# Fitting a nanobody to a Trm112 family protein

A phenylalanine sits on a strand of our target, a Trm112 family protein, its aromatic ring set among lysine, arginine and glutamate neighbours. Nearby lie a positively charged stretch and a greasy patch of helix. We follow a nanobody against this surface, with each trial making replacements in the working design, the best one so far.

Target sequence: MKYPTVDIIACPTCKYYPLNLKVFRETKVRAPSVTRKPFCEIFCALHNKYVIELTHIDCEECLTHDIVWGILCCPNCKEYYPIILGVPIMYPPYLRQNLRIKALLNIFTRKFRLDLANILCNT

Starting nanobody: QVQLQESGGGLVQAGGSLRLSCAVSGITLSDDNMYWYRQAPGKQRELVAIIFVNGQTFYADSAKGRFTISRDNTKNTVYLQMDNLKPEDTAVYYCNAFEDDREYWGQGTQVTVSS

In silico complex, binder last:
């Protein structure tokens, strides 16, 4: 997942925007071409600020980061959405209670601190 | 190969301050989240603070407004500044890292806050 993904997503449960990003692991990759600056329209997740509040941005540096493990928190409804192997799992809460989905999340819990999700998102 | 070494603990009176340090080797601080935990006698180890790879921080409710986590990447060291200490902050404080699904812990440093 790239930091700019946060610019274009909202909470799938309550539609709140923007979600709060907590990064547990990222890798550095070759940046794609930046066709515009600022690359994001509304919210810059790299700086955790709205684009209109920024004086300096480095979208080339931003796009060299690839988020492997993390959590997206909704500050409104307190739901969380894990990022697993670079993929944000944007399921409604009732689908995460499915035994098959629970088993999948349990396999990856030790790899990326999903054990902290409730603490990080329910404050 | 990964080593975490805490220091800066000790005995302090209530209302006092301490700065804990965690010297890190075998990993690069800018690539990993760093954690502070504490464990009081007879209690489970609990999260105190996180510094994320992107520089954001998180604090447990018990630490908010009193504790500050920081890092110095040139010294490969993580700090926990603890202000307005209370007797309930008495615990062994541990530095923690999570690298390639392996969890690393320091040996801990004792913090004792007297009334």
């Amino acid at each position: 997942m790239k930091y700019p993904t946060v610019d274009i997503i909202a909470c799938p449960t309550c539609k709140y925007y923007p979600l709060n990003l907590k990064v547990f692991r990222e890798t550095k990759v070759r940046a794609p071409s930046v066709t515009r600056k600022p690359f994001c329209e509304i919210f810059c997740a790299l700086h955790n600020k709205y684009v209109i509040e920024l004086t300096h941005i480095d979208c080339e540096e931003c796009l060299t980061h690839d988020i492997v493990w993390g959590i997206l928190c909704c500050p409104n409804c307190k739901e969380y959405y894990p990022i697993i192997l670079g993929v944000p799992i944007m399921y409604p809460p009732y689908l995460r209670q499915n035994l098959r989905i629970k088993a999948l999340l349990n396999i990856f819990t030790r790899k990326f601190r999903l054990d902290l999700a409730n603490i990080l998102c329910n404050t | 190969q990964v080593q975490l070494q805490e220091s800066g603990g000790g005995l302090v009176q209530a209302g006092g301050s301490l700065r804990l340090s965690c010297a890190v080797s075998g990993i690069t601080l800018s690539d990993d989240n760093m954690y502070w935990y504490r464990q009081a006698p007879g209690k489970q180890r609990e999260l105190v603070a996180i510094i994320f790879v992107n520089g954001q921080t998180f604090y447990a409710d018990s630490a908010k407004g009193r504790f500050t986590i920081s890092r110095d990447n040139t010294k490969n060291t993580v700090y926990l500044q603890m202000d307005n200490l209370k007797p309930e902050d008495t615990a062994v404080y541990y530095c923690n890292a999570f690298e390639d699904d392996r969890e690393y812990w320091g040996q801990g440093t004792q913090v004792t806050v007297s009334s």

The structures and outcomes here are all computed predictions, untested by experiment. Residues are numbered sequentially along each chain, without an antibody scheme, and belong to the nanobody unless labelled as the target's.

## 1. Phe58Tyr/Glu103Asp

The predicted effect of Phe58Tyr/Glu103Asp on affinity is beneficial. In CDR2, ring 58 gains a hydroxyl and still rests on target Ile119, Leu120 and Thr123. In CDR3, the shorter acid keeps its salt bridge to target Arg113. These unchanged contacts explain little, though Val53 gains a backbone hydrogen bond with target Val23. Both replacements carry forward.

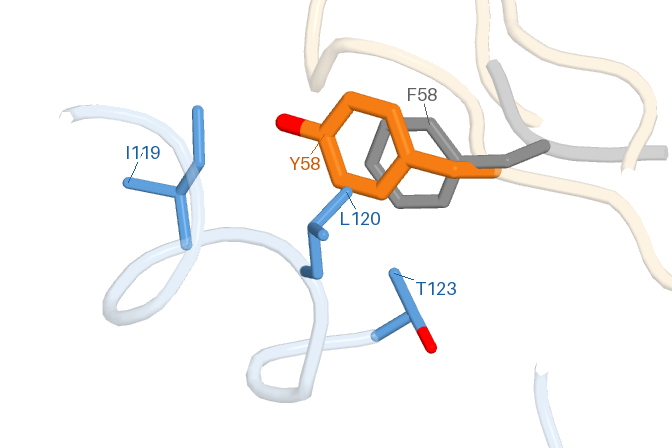
Phe58Tyr, with the old side chain gray, the new one orange, and target Ile119, Leu120 and Thr123 blue. Each close-up shows one of several predicted models, with close polar atoms joined by dashes; some don't hold up in repeat predictions, and the text doesn't count them.

## 2. Tyr35Met/Ile50Ser/Tyr58Asn

Introduce Tyr35Met/Ile50Ser/Tyr58Asn and you get a decline in predicted binding. Tyr35 in CDR1 and Ile50 in CDR2 only graze the target, and their successors find no lasting contact. Asn58 keeps target Leu120 but loses Ile119 and Thr123, suggesting that a small amide covers this patch less well than a ring. The working design stays.

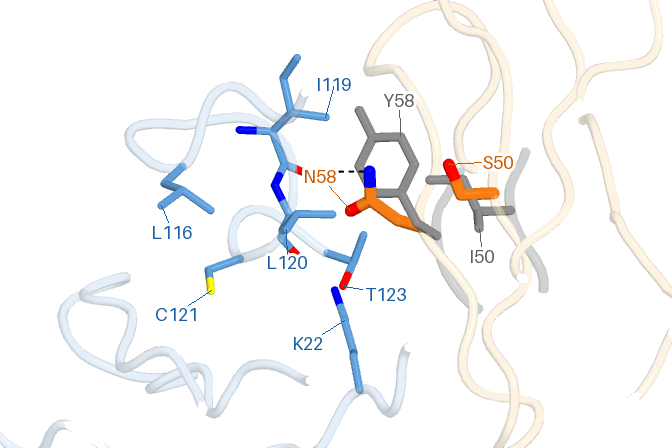
Tyr58Asn and Ile50Ser with target Leu116, Ile119, Leu120 and Thr123.

## 3. Asp32Tyr/Asp101Tyr

If Asp32Tyr/Asp101Tyr is introduced, the computed verdict for binding is severe impairment. Asp32 in CDR1 lightly brushes target Arg25, as Asp101 in CDR3 does target Arg110. With bulky rings replacing both acids, the nanobody cannot be placed reliably, leaving no new contacts to interpret. The variant is dropped.

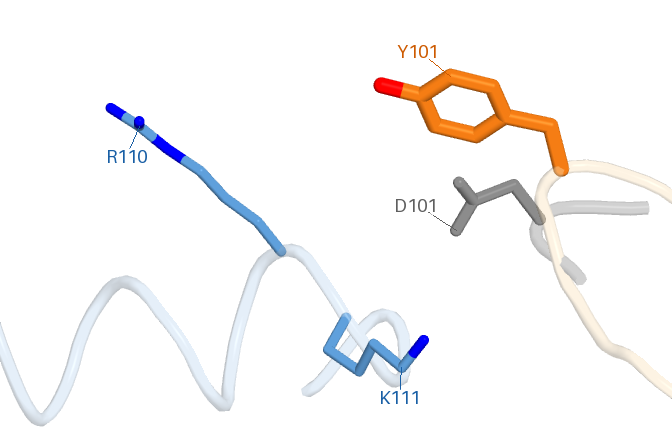
Asp101Tyr overlaid on the earlier pose, with target Arg110 and Lys111.

## 4. Leu29Ile/Gln56Arg/Phe98Glu

The expected effect of Leu29Ile/Gln56Arg/Phe98Glu on affinity is strongly detrimental. Beforehand, Leu29 in CDR1 has no regular partner, Gln56 in CDR2 hydrogen-bonds to target Asn20, and Phe98 in CDR3 lies against target Phe112 and Arg113. Arginine may be unwelcome near target Lys22, but without a trustworthy pose that remains a guess. Nothing carries forward.

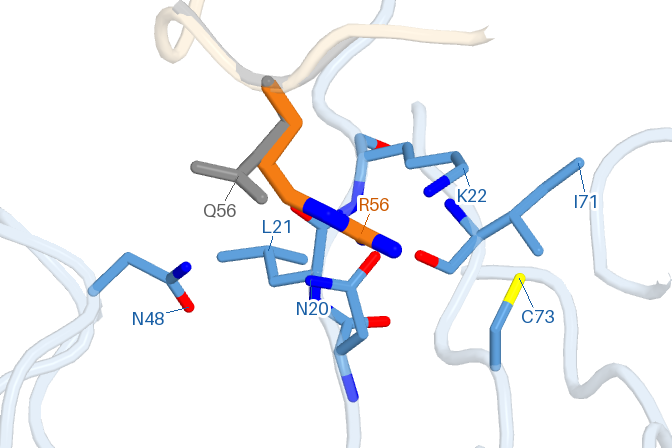
Gln56Arg overlaid on the earlier pose, with target Asn20, Leu21 and Lys22.

## 5. Asp32Tyr/Asn33Ala/Asp101Tyr

Introduce Asp32Tyr/Asn33Ala/Asp101Tyr and you get an improvement in modelled binding. Where Asn33 in CDR1 only skims the strand, Ala33 packs against target Phe24 and pairs with its backbone. The tyrosines also engage more than the aspartates do: Tyr32 leans on and hydrogen-bonds to target Arg25, while Tyr101 meets target Trp69, Lys111 and Phe112.

Only Ala33 separates this variant from trial 3, so it makes the difference when these tyrosines are present. Its small side chain probably lets the backbones approach. All three replacements join the working design.

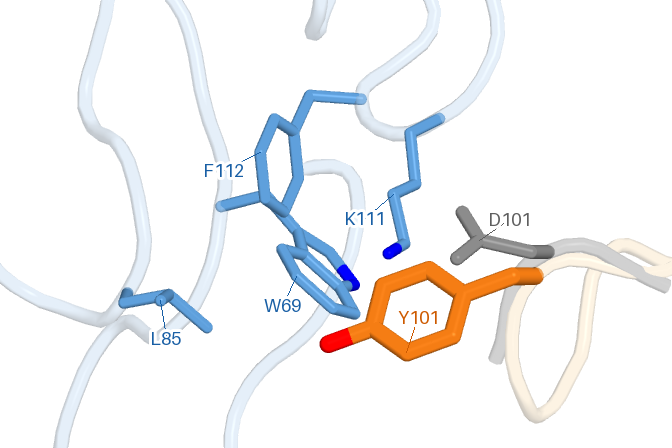
Asp101Tyr with target Trp69, Lys111 and Phe112, the old binder overlaid on the new pose.

## 6. Ala33Trp/Asp103Glu

With Ala33Trp/Asp103Glu, the predicted verdict for binding is severe impairment. The working design has Ala33 against target Phe24 and Asp103 paired with target Arg113, but the variant finds no dependable pose. Glu103 makes that same salt bridge in the starting design, so crowding by tryptophan is the likelier cause. Neither is kept.

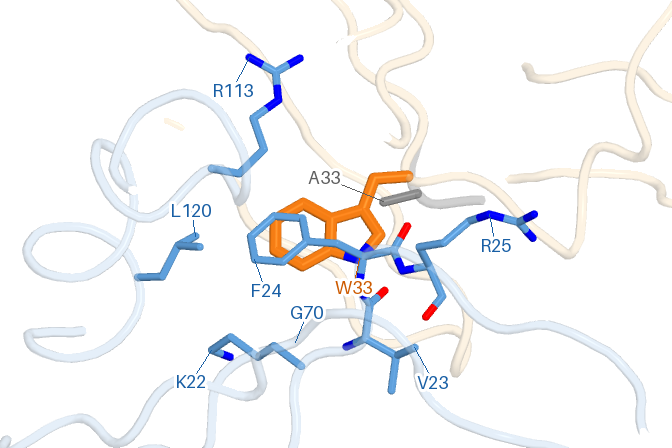
Ala33Trp overlaid on the earlier pose, with target Val23, Phe24 and Arg25.

## 7. Tyr32Phe/Phe52Leu

The computed effect of Tyr32Phe/Phe52Leu on affinity is strongly detrimental. Phe52 in CDR2 spans target Lys22, Val23, Phe24 and Leu120, linking strand and helix. In the variant the nanobody shifts, and Leu52 retains only target Val23. Phe32, lacking the hydroxyl, leaves target Arg25 for Lys28. Either replacement could drive the movement, and both are discarded.

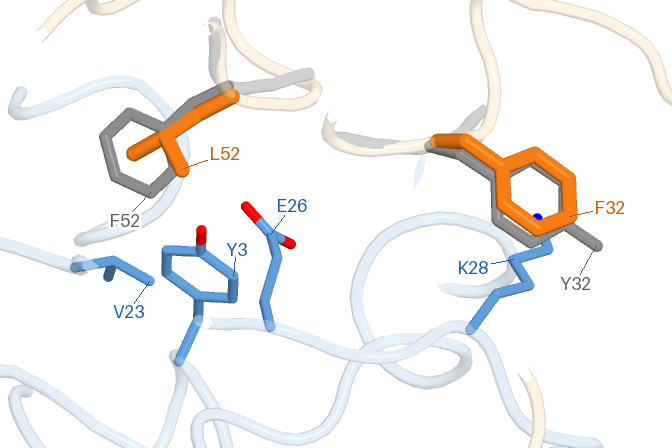
Phe52Leu and Tyr32Phe with target Val23 and Lys28, the old binder overlaid on the new pose.

## 8. Ala33Glu/Tyr101Leu

Introduce Ala33Glu/Tyr101Leu and you get a steep decline in predicted binding. Glu33 gains a salt bridge to target Arg25, but the backbone bonds to target Phe24 and Glu26 disappear, along with Tyr32's hydrogen bond. Leu101 gives up the tyrosine's packing and merely grazes target Arg110. A new charge pair apparently cannot repay these losses, and the working design stands.

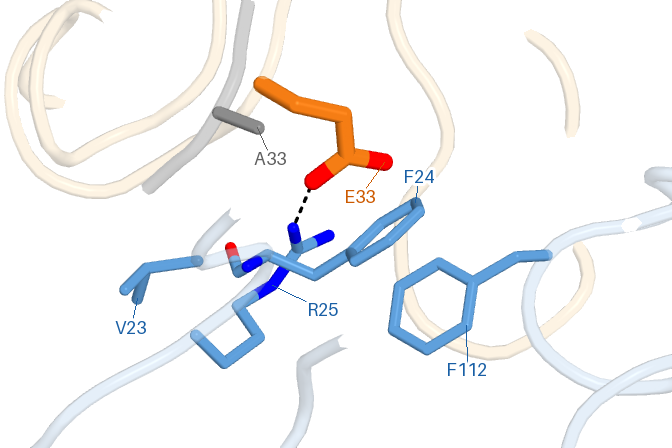
Ala33Glu with target Phe24, Arg25 and Phe112.

## 9. Tyr32Phe/Tyr35His/Phe98Leu

If Tyr32Phe/Tyr35His/Phe98Leu is introduced, the modelled verdict for binding is essentially no change. Phe32 still rests on target Arg25, without the hydrogen bond. His35 and Leu98 make only glancing contacts where their predecessors pack against target Phe24, Lys111 and Arg113. Those interactions seem dispensable, and the tolerance of Phe32 turns suspicion toward Leu52 in trial 7. The variant is not adopted.

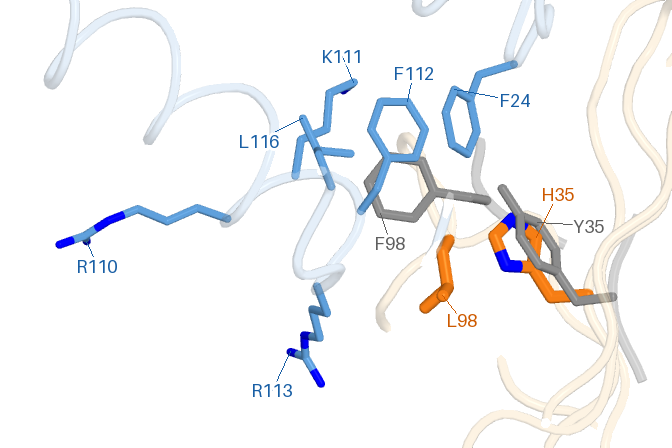
Phe98Leu and Tyr35His with target Phe24, Lys111, Phe112 and Arg113.

## 10. Asp31Thr/Gln56Asp

No appreciable effect on affinity is expected from Asp31Thr/Gln56Asp. In CDR1, Thr31 removes a negative charge beside target Glu26 and hydrogen-bonds to target Arg25. Asp56 trades hydrogen bonds with target Asn20 and Leu21 for a salt bridge to target Lys22. Gains and losses may cancel, and the working design is unchanged.

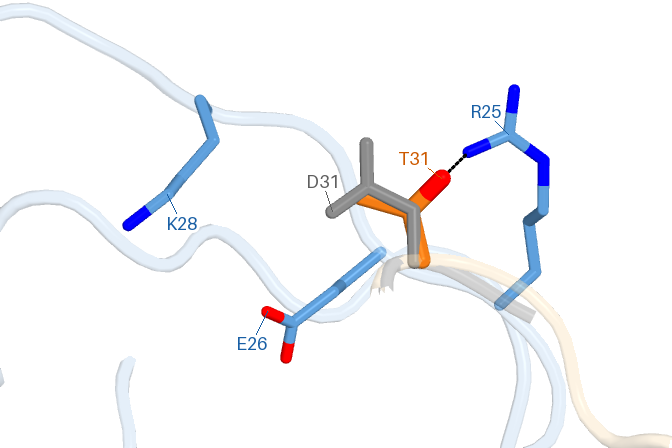
Asp31Thr with target Arg25, Glu26 and Lys28.

## 11. Phe52Leu/Phe98Glu

Introduce Phe52Leu/Phe98Glu and you get a decline in computed binding. Leu52 loses target Val23, and nearby Asn54 lets go of target Tyr3 and Leu21. Glu98 exchanges the ring's packing for a salt bridge to target Arg113. As in trial 7, leucine may support CDR2 less well than a broad ring, although neither trial isolates it. The pair is set aside.

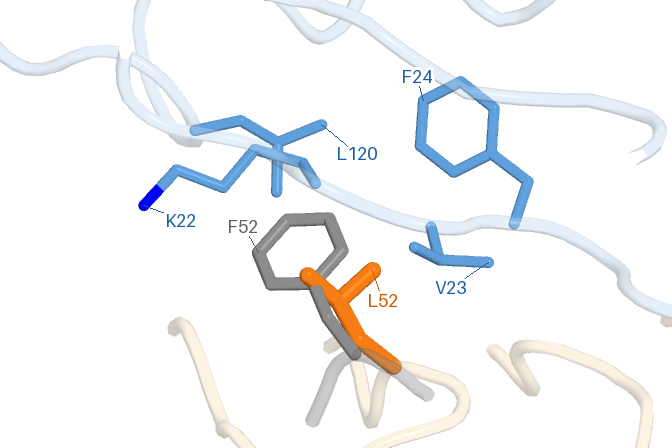
Phe52Leu with target Lys22, Val23, Phe24 and Leu120.

## 12. Phe52Arg/Val53Phe

With Phe52Arg/Val53Phe, the predicted verdict for binding is severe impairment. The nanobody moves, and Arg52 pairs with target Glu26 while abandoning target Phe24 and Leu120. Its CDR2 neighbour Phe53 reaches target Leu46 and His65 but loses valine's backbone bond to target Val23. The added charge and bulk seem incompatible with the original alignment, and neither stays.

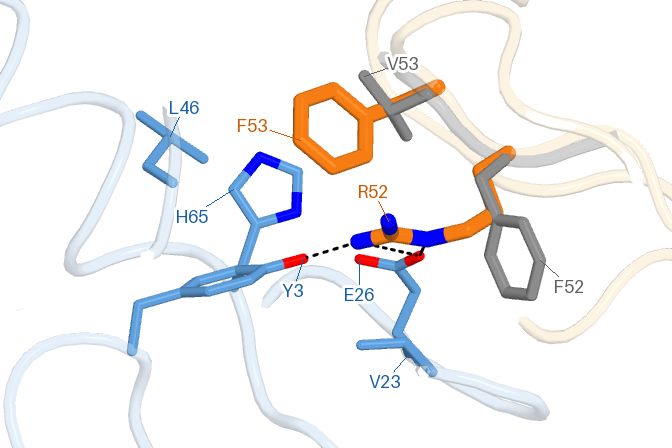
Val53Phe and Phe52Arg with target Glu26, Leu46 and His65, the old binder overlaid on the new pose.

## 13. Phe52Asn/Asn54Lys/Tyr101Ser

The modelled effect of Phe52Asn/Asn54Lys/Tyr101Ser on affinity is strongly detrimental. Two packing rings become small polar groups, and lysine displaces the CDR2 asparagine that hydrogen-bonds to the backbone of target Leu21 and Val23. No reliable pose emerges, so disrupted CDR2 contacts are only a plausible explanation. The working design remains.

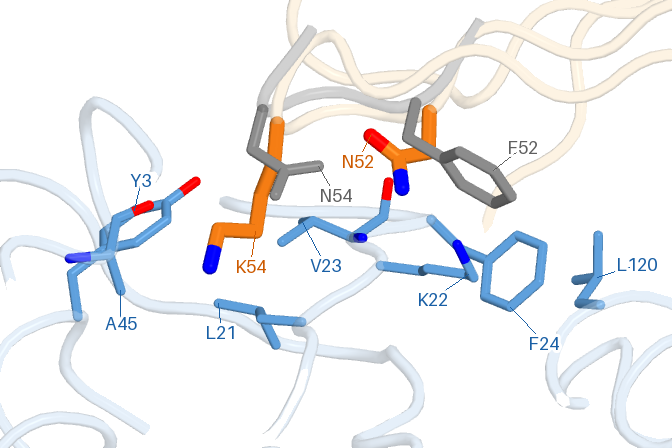
Asn54Lys and Phe52Asn overlaid on the earlier pose, with target Tyr3, Leu21, Val23 and Phe24.

## 14. Asp31Thr/Phe98Glu

Introduce Asp31Thr/Phe98Glu and you get an improvement in predicted binding. Thr31 keeps the backbone bond to target Glu26, sheds the like charge and adds hydrogen bonding to target Arg25. Glu98 loses the ring's contact with target Arg113 but forms a salt bridge with target Lys111.

Both plausibly suit the local charges. Neither brings a gain with its earlier companions (trials 4, 10 and 11), so context appears to matter. Both enter the working design.

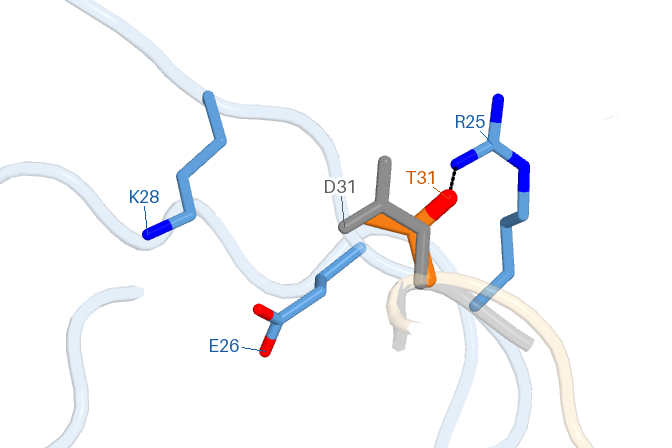
Asp31Thr beside target Arg25, Glu26 and Lys28.

## 15. Tyr58Phe/Tyr101Thr

If Tyr58Phe/Tyr101Thr is introduced, the computed verdict for binding is little or no change. Phe58 covers target Ile119 and Leu120 as tyrosine does, suggesting that the ring matters more than the hydroxyl. Thr101 loses touch with target Lys111, but Asp100 gains a salt bridge to that lysine, perhaps compensating. The working design keeps its tyrosines.

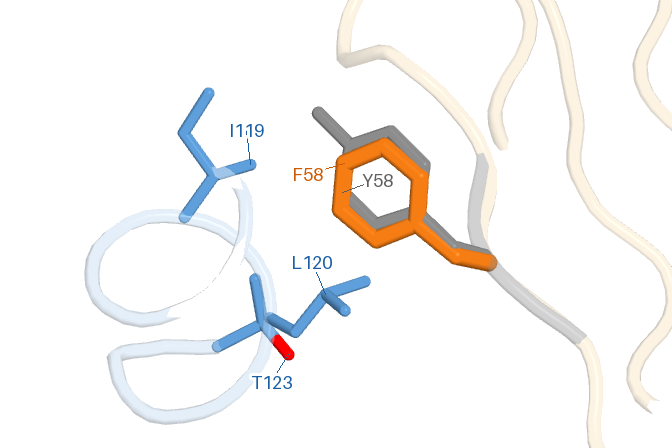
Tyr58Phe with target Ile119, Leu120 and Thr123.

## 16. Thr31Asp/Tyr32Val/Tyr101Leu

The expected effect of Thr31Asp/Tyr32Val/Tyr101Leu on affinity is detrimental. Asp31 restores the negative charge beside target Glu26, and positions 31 and 32 both stop hydrogen-bonding to target Arg25. Leu101 touches target Phe112 instead of Lys111, while Glu98 loses its salt bridge. Poorer polar matching probably contributes, and the variant is dropped.

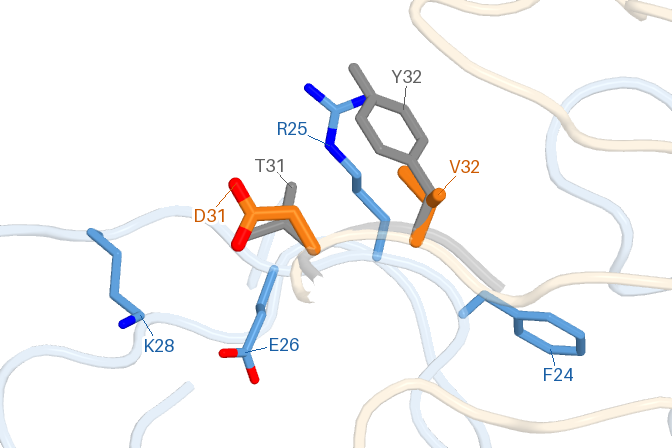
Thr31Asp and Tyr32Val with target Arg25 and Glu26.

## 17. Val53Gln/Gln56Gly/Tyr58Phe

Introduce Val53Gln/Gln56Gly/Tyr58Phe and you get a sharp decline in modelled binding. In the working design, Val53 nestles against target Val23 and Glu26, and Gln56 engages target Asn20, Leu21 and Lys22. The variant's placement is too uncertain to read. Since Phe58 is tolerated elsewhere, the longer, polar Gln53 or the flexible Gly56 is more suspect. None is retained.

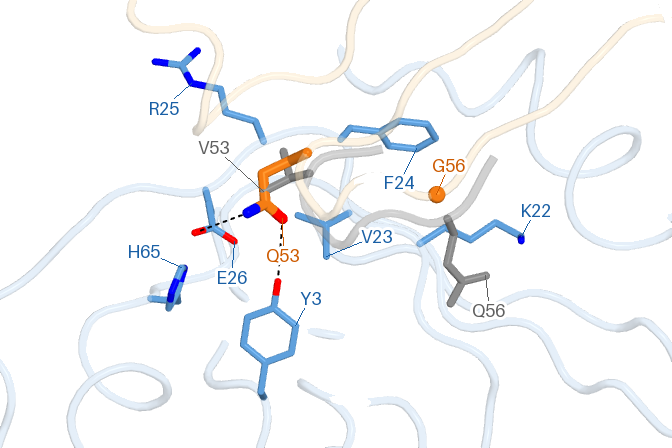
Val53Gln and Gln56Gly with target Lys22, Val23 and Glu26.

## 18. Ala33Ile/Phe52Tyr/Tyr58Arg

With Ala33Ile/Phe52Tyr/Tyr58Arg, the predicted verdict for binding is severe impairment. Ile33 preserves the backbone bond to target Phe24, so a larger residue need not break it. Tyr52 loses target Val23 and Leu120, and Arg58 also leaves that leucine while hydrogen-bonding to target Ile119 and Thr123. Uncovering hydrophobic surface may be the main cost. The working design stays.

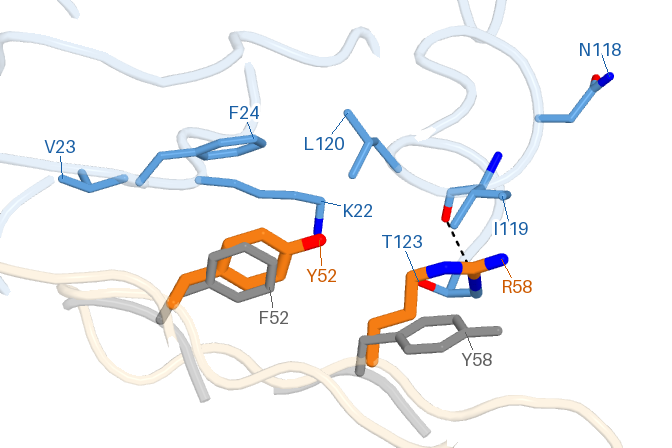
Phe52Tyr and Tyr58Arg with target Phe24, Ile119, Leu120 and Thr123.

## 19. Thr31Tyr/Ile50Asn

The computed effect of Thr31Tyr/Ile50Asn on affinity is detrimental. Tyr31 keeps the backbone bond to target Glu26 and reaches target Lys28, but forfeits threonine's hydrogen bonding to target Arg25. Position 50 hardly meets target Leu120 either way, so any cost of asparagine is not evident from its contacts. Neither carries forward.

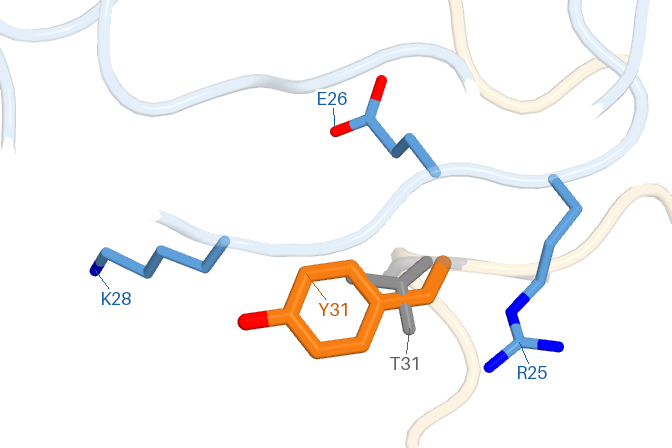
Thr31Tyr with target Arg25, Glu26 and Lys28.

## The resulting design

The best design comes from trial 14 and carries Asp31Thr/Asp32Tyr/Asn33Ala/Phe58Tyr/Phe98Glu/Asp101Tyr/Glu103Asp. Its predicted binding is far better than the starting nanobody's, and its interface is modelled with confidence.

Final sequence: QVQLQESGGGLVQAGGSLRLSCAVSGITLSTYAMYWYRQAPGKQRELVAIIFVNGQTYYADSAKGRFTISRDNTKNTVYLQMDNLKPEDTAVYYCNAEEDYRDYWGQGTQVTVSS

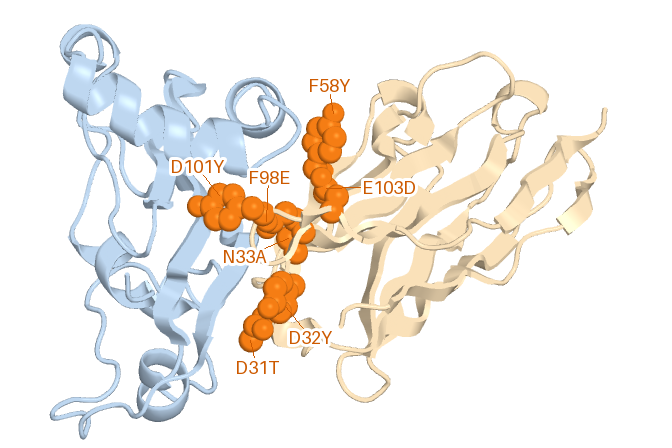
The whole final complex, with the target pale blue, the nanobody pale orange and side chains that differ from the start as orange spheres.

## What this target wants

The predictions favor backbone pairing with the target's strand: positions 31, 33 and 53 bond to target Glu26, Phe24 and Val23, respectively. The preferred side chains are a neutral, hydrogen-bonding threonine at 31, an aromatic at 32, a small alanine at 33 and a compact valine at 53. The amides of Asn54 and Gln56 extend the hydrogen bonding along the strand.

They also favor covering target Leu120 with phenylalanine at 52 and tyrosine or phenylalanine at 58. Every variant replacing Phe52 fares worse, though each carries other replacements too. In CDR3, acids at 98 and 103 complement target Lys111 and Arg113, while the ring at 101 appears negotiable.

The changes to avoid, on these predictions, are added bulk at 33, an acid at 31 beside target Glu26, and polar substitutes for the hydrophobic groups of CDR2. A new salt bridge is unlikely to help if it costs backbone pairing or aromatic packing.